# Minibinder variants against a bacterial dual specificity protein phosphatase

The target was a bacterial dual specificity protein phosphatase.

Target sequence: MDFIFDCLAIGDLADAESHPAVDAILNLSQFHYYTPLYYKRVYFPDFEYLADLSVIGECTQFIREHILQRHRVLVHCFAGVSRSATICTAYLYECGMSFDEALAFIQTKHPSAQPYEELWRSLHDWYQKR

Starting minibinder: GYRLTRAEKLALMREAARKVGATPRQARSFIRFFRGYERDFDNDLALFLFKKGLPSTEENVRAVALSMYERLVRFHARALEAYERAQ

All structures and effects on binding described here were computed, and none has been tested by experiment.

## The target's F47 loop and L13–E17 helix

Mutant 1 combined N43->F and F75->V. In the starting binder, N43 on helix 2 lay against the target's F47, and F75 on helix 3 covered target L13, E17 and Y33. Upon these changes, the complex was predicted to form far more readily, and the mutant became the parent for further changes. F43 reached target D46 and Y116 as well as F47, while V75 only grazed its surroundings. A ring at 43 may have covered the loops better, or valine may have relieved crowding, but neither was tried alone.

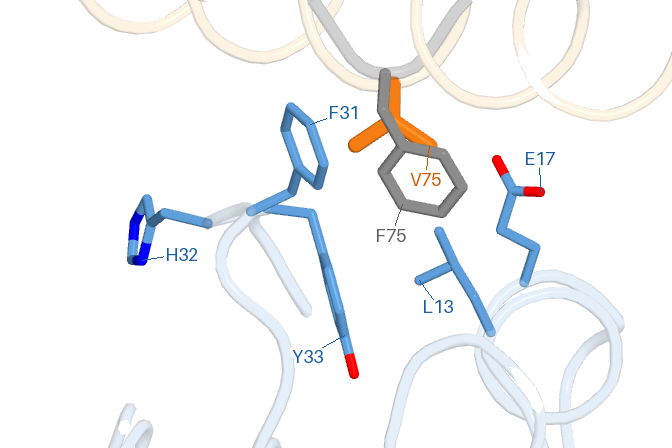
F75->V beside target L13, E17, F31, H32 and Y33, with the old side chain gray, the new one orange and target residues blue. Each close-up shows one of several predicted models, with close polar atoms joined by dashes; the description keeps to bonds found in a majority of the models.

Mutant 2 carried R39->I, D44->Y and M68->L. The parent's R39 rested on target F47, and its D44 and M68 on target F78. D44 also hydrogen-bonded to target Q30 and formed a salt bridge with target R83, despite lying near the target's acidic D46. With these changes, the modeled binder appeared to bind far less tightly, and the parent stayed. No reliable placement emerged, though tyrosine may have fitted poorly into the aspartate's polar site.

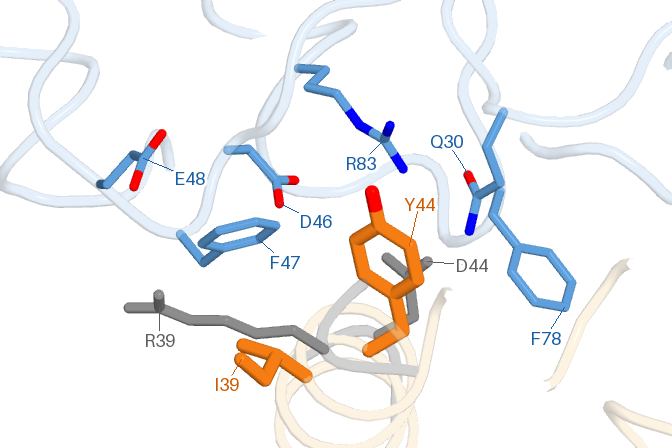
D44->Y and R39->I laid onto the parent's pose, with target Q30, D46, F47, E48, F78 and R83.

Mutant 3 made the single change R39->L, where the arginine had touched target F47. As I read the prediction, this was a loss for binding, and it was dropped. Leucine still touched F47, so the missing ingredient may have been positive charge, which would suit a target loop bearing D46 and E48.

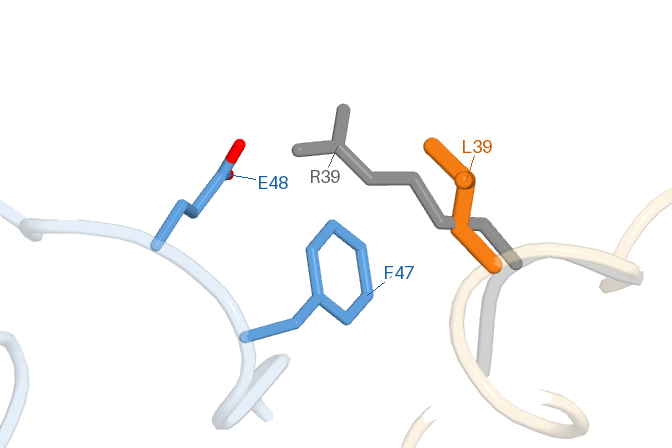
R39->L with target F47 and E48.

Mutant 4 introduced R71->L on helix 3. The arginine had lain across target L13 and A14 and formed a salt bridge with target E17. The predicted effect on binding was strongly positive, making this the new parent. L71 kept the contacts with L13 and A14 and gave up the salt bridge, while some helix 2 contacts shifted. Leucine probably matched this nonpolar patch better, covering it without the cost of partly burying a charge.

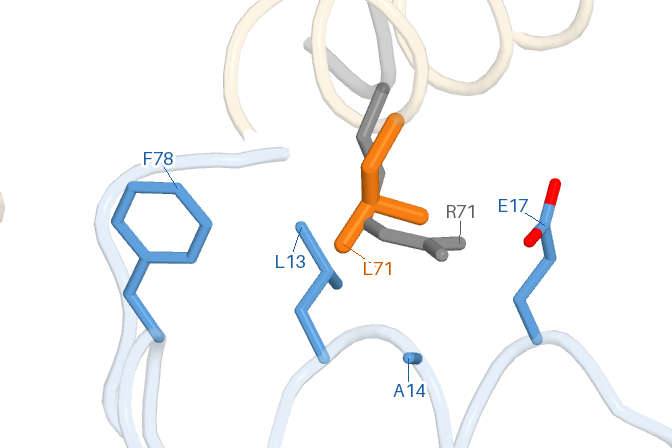
R71->L with target L13, A14, E17 and F78.

## The rim at target Y34 and the center around target F78

Mutant 5 carried Y83->E near the end of helix 3, where the tyrosine had only brushed target Y34. The computed outcome was no real change in binding, so the parent was retained. E83 lay against Y34 and hydrogen-bonded to it. At the rim, competition from water may have left such a bond worth little.

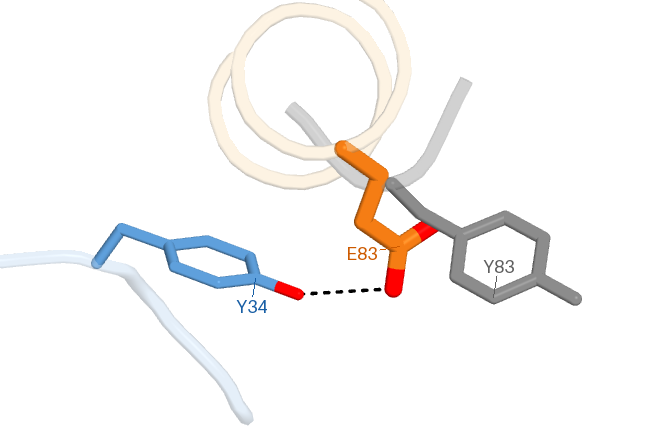
Y83->E with target Y34.

Mutant 6 combined F33->L, D44->E and R74->H. In the parent, F33 touched target F31, D44 sat against target F47 and F78 near target D46, and R74 paired with target E17. The set was a large predicted loss for binding and was discarded. The binder could not be placed with confidence, so contacts offered no explanation. Even conservative changes alter shape and reach, and histidine, usually uncharged, would be a weak substitute in a salt bridge.

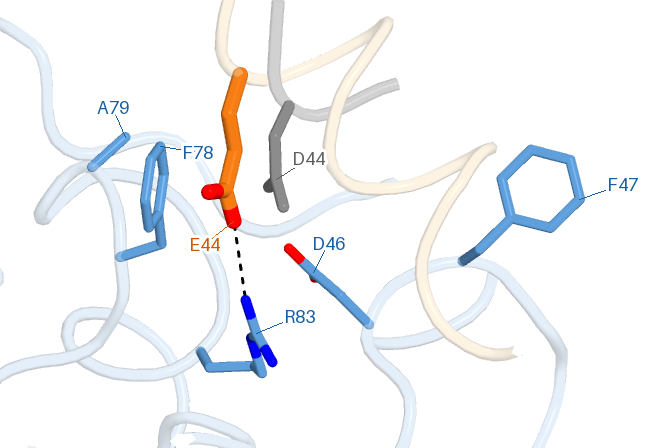
D44->E with target D46, F47, F78, A79 and R83.

Mutant 7 brought together R39->Y, L47->G and K51->F. Binder R39 had skimmed target E48, and L47 had contacted target F47, A79 and V81. K51 had formed a salt bridge with target D12, hydrogen-bonded to the backbone of target A79 and touched target V81 and S112. Upon these changes, the complex was predicted to form far less readily, and the parent stood. The model gave no dependable arrangement. Phenylalanine cannot make lysine's polar bonds, and glycine removes packing surface and tends to loosen helices, so either could have contributed.

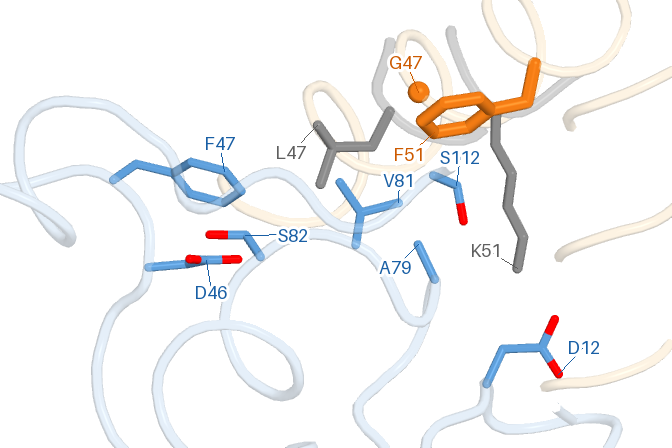
K51->F and L47->G with target D12, D46, F47, A79, V81, S82 and S112.

Mutant 8 carried Y37->H, L72->M and Y83->E. The parent's Y37 touched target Q30, F31 and F78, its L72 shared the latter two, and its Y83 grazed target Y34. With these changes, the modeled binder appeared to bind more tightly, and all three passed into the new parent. H37 kept only Q30, M72 held both target rings, and E83 again hydrogen-bonded to Y34. Because Y83->E alone had been neutral, the gain more likely involved the smaller ring at 37, the flexible methionine at 72, or both.

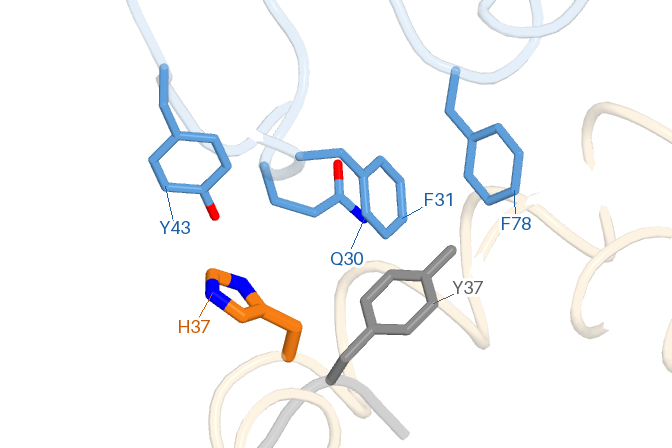
Y37->H with target Q30, F31, Y43 and F78.

## Polar contacts with target R83, E17 and Q30

Mutant 9 paired R39->N with D44->P. In this parent, R39 lay on target F47 and formed a salt bridge with target E48, while D44 bonded to target Q30 and R83 and touched target F78. The computed effect on binding was strongly negative, and the pair was set aside. N39 made no lasting contact, and P44 kept only F78. The lost polar bonds were a plausible cause, as was proline's tendency to distort a helix.

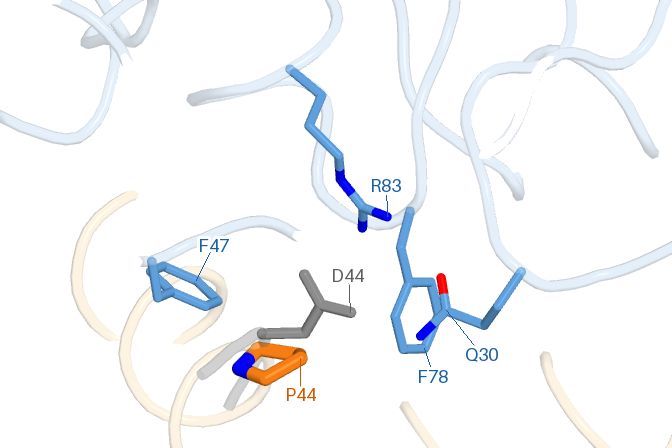
D44->P with target Q30, F47, F78 and R83.

Mutant 10 made the helix 3 changes M68->Q, R74->V and A82->L. M68 had touched target F78, R74 had paired with target E17, and A82 had rested on target Y34. The predicted outcome was a large loss of binding, leaving the parent in place. Q68 and L82 kept the same partners, but V74 scarcely reached E17, and binder R39 lost its bridge to target E48. Losing these charge pairs and setting a polar amide against an aromatic ring may both have been costly.

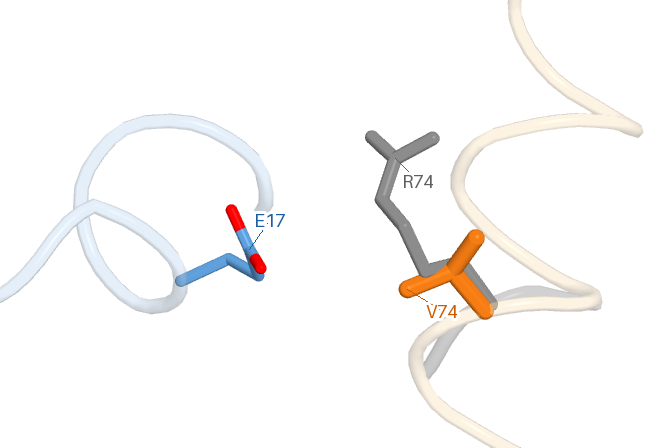
R74->V with target E17.

Mutant 11 combined F33->D and E83->T. F33 had lain against target Q30 and F31, and E83 had hydrogen-bonded to target Y34. The pair was a predicted loss for binding and was not kept. Neither new residue held a steady contact, and binder A79 also parted from target Y34. Since gaining the bond at 83 had earlier made little difference, I suspected the missing ring at 33, although it was not isolated.

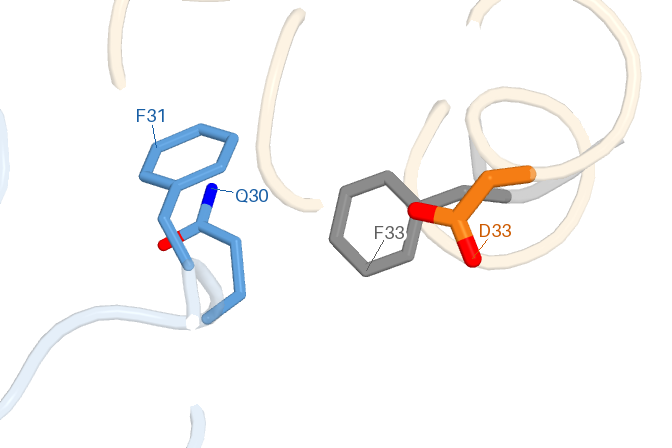
F33->D with target Q30 and F31.

## Packing around target F78 and F31

Mutant 12 carried F43->V and F48->Y. F43 had covered target D46, F47 and Y116, and F48 had sat on target F78 and A79. Upon these changes, the complex was predicted to form about as readily, and the parent was kept. V43 no longer reached Y116, while Y48 preserved its packing and added a hydrogen bond to target D12. Both changes may have been tolerated, or a gain at one site may have offset a loss at the other.

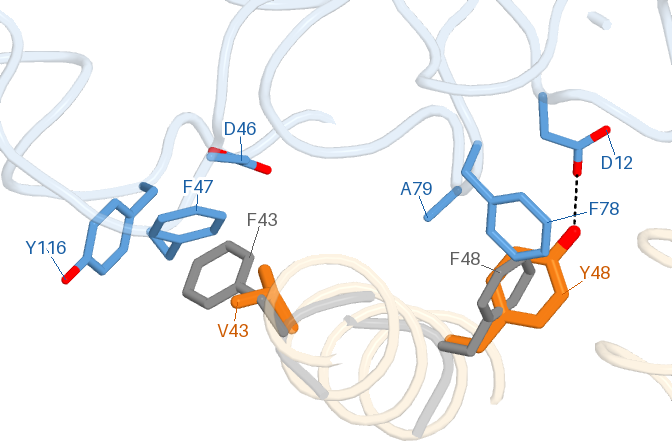
F43->V and F48->Y with target D12, D46, F47, F78, A79 and Y116.

Mutant 13 combined H37->Y, F48->W and R78->P. In the parent, H37 touched target Q30, F48 touched target F78 and A79, and R78 formed a salt bridge with target E17. With these changes, the modeled binder appeared to bind far less tightly, so none was carried forward. Y37 added target F31 and W48 added target D12, but P78 had no stable partner. Proline may have disturbed helix 3 besides removing the bridge, and the larger rings may have crowded the interface.

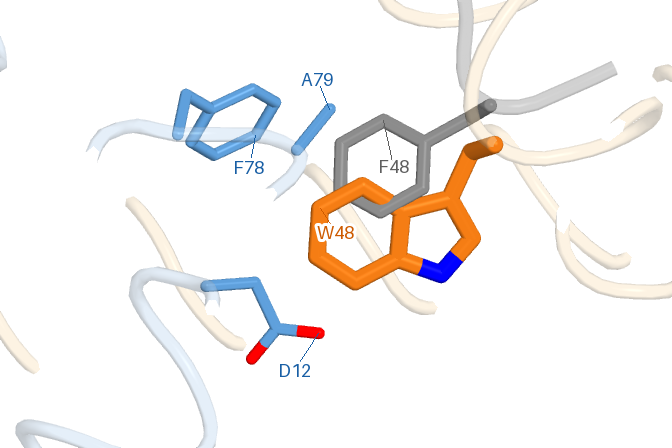
F48->W with target D12, F78 and A79.

Mutant 14 differed only by M72->Y, where methionine had nestled against target F31 and F78. The way I saw it, this was a large predicted loss for binding, and M72 stayed. Y72 kept both partners and reached target L13, yet binder L47 came away from target A79 and V81. The rigid ring was probably too bulky for a space that had accepted leucine and methionine, and shifted helix 2 on the target.

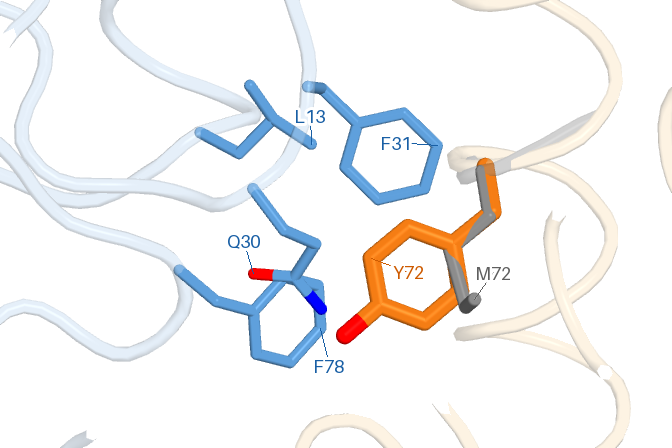
M72->Y with target L13, Q30, F31 and F78.

## The flanks at target Q114 and Y33–Y34

Mutant 15 carried F50->Y, V75->K and A79->V. The binder's F50 had touched target V81 and Q114, its V75 target L13 and Y33, and its A79 target Y34. The predicted effect on binding was strongly negative, and the parent remained. There was no trustworthy pose from which to read contacts. A lysine charge on the largely nonpolar patch facing position 75 was one possible cause, though the other changes could not be excluded.

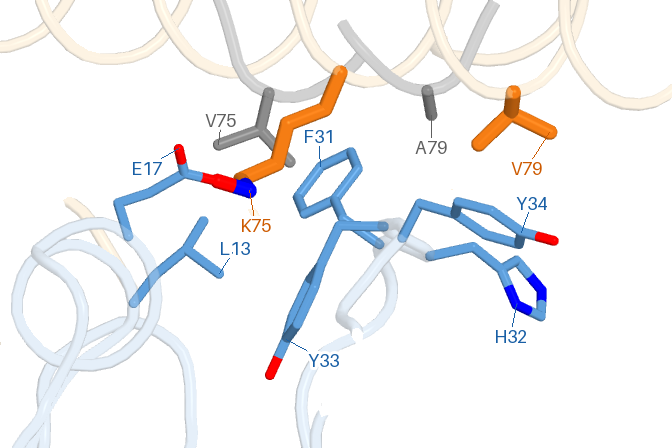
V75->K and A79->V with target L13, E17, F31, H32, Y33 and Y34.

Mutant 16 paired F50->D with A82->L, replacing the ring that lay on target V81 and Q114 and the alanine beside target Y34. The computed outcome was a loss of binding, and the changes were dropped. L82 still touched Y34, whereas D50 found no lasting contact. The bonds from binder D44 to target Q30 and from binder R78 to target E17 also disappeared. Lost nonpolar cover at 50 seemed a likely cause, but A82->L occurred only in mutants that fared worse and may have contributed.

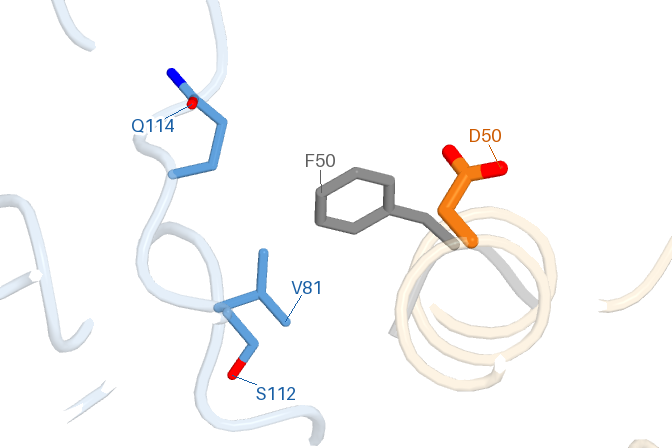
F50->D with target V81, S112 and Q114.

## The whole interface

The best design was mutant 8, which had a confidently modeled interface and was predicted to bind far better than the start. It carried Y37->H, N43->F, R71->L, L72->M, F75->V and Y83->E.

Final sequence: GYRLTRAEKLALMREAARKVGATPRQARSFIRFFRGHERDFDFDLALFLFKKGLPSTEENVRAVALSMYELMVRVHARALEAEERAQ

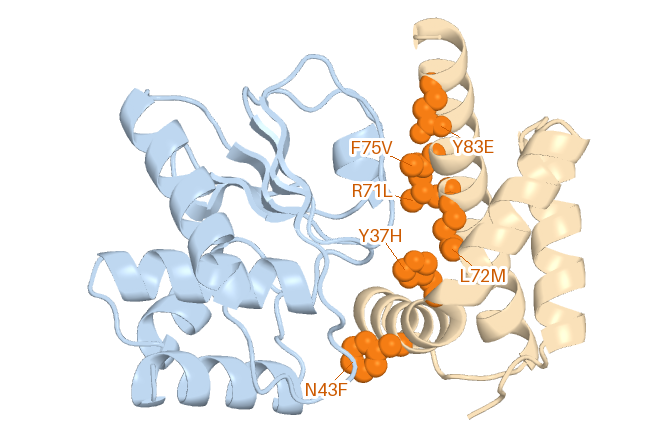
The whole final complex, with the target pale blue, the binder pale orange and side chains that differ from the start as orange spheres.

On binder helix 3, the predictions favored nonpolar side chains of moderate size: L71 on target L13 and A14, M68 and M72 around target F78, and V75 on target L13 and Y33. Leucine at 71 had the clearest support, having been tried alone. On helix 2, the favored design set F33 on target F31, H37 on target Q30 and F43 on target F47, with L47, F48 and F50 along the target's F78–V81 stretch. Valine at 43 with tyrosine at 48 was also tolerated.

Around this packing, the predictions favored keeping complementary charges: R39 for target E48, D44 for target R83, K51 for target D12, and R74 and R78 for target E17. Except at 39, that evidence came from combined changes.

The single changes to avoid, by prediction, were tyrosine at binder position 72 and leucine at 39. Less directly, the predictions argued against proline or glycine within the contact helices, and against charged or polar residues at 33, 50, 68 and 75. They favored fit over added contact, since neither a new hydrogen bond at the rim nor a larger ring at the center improved predicted binding by itself.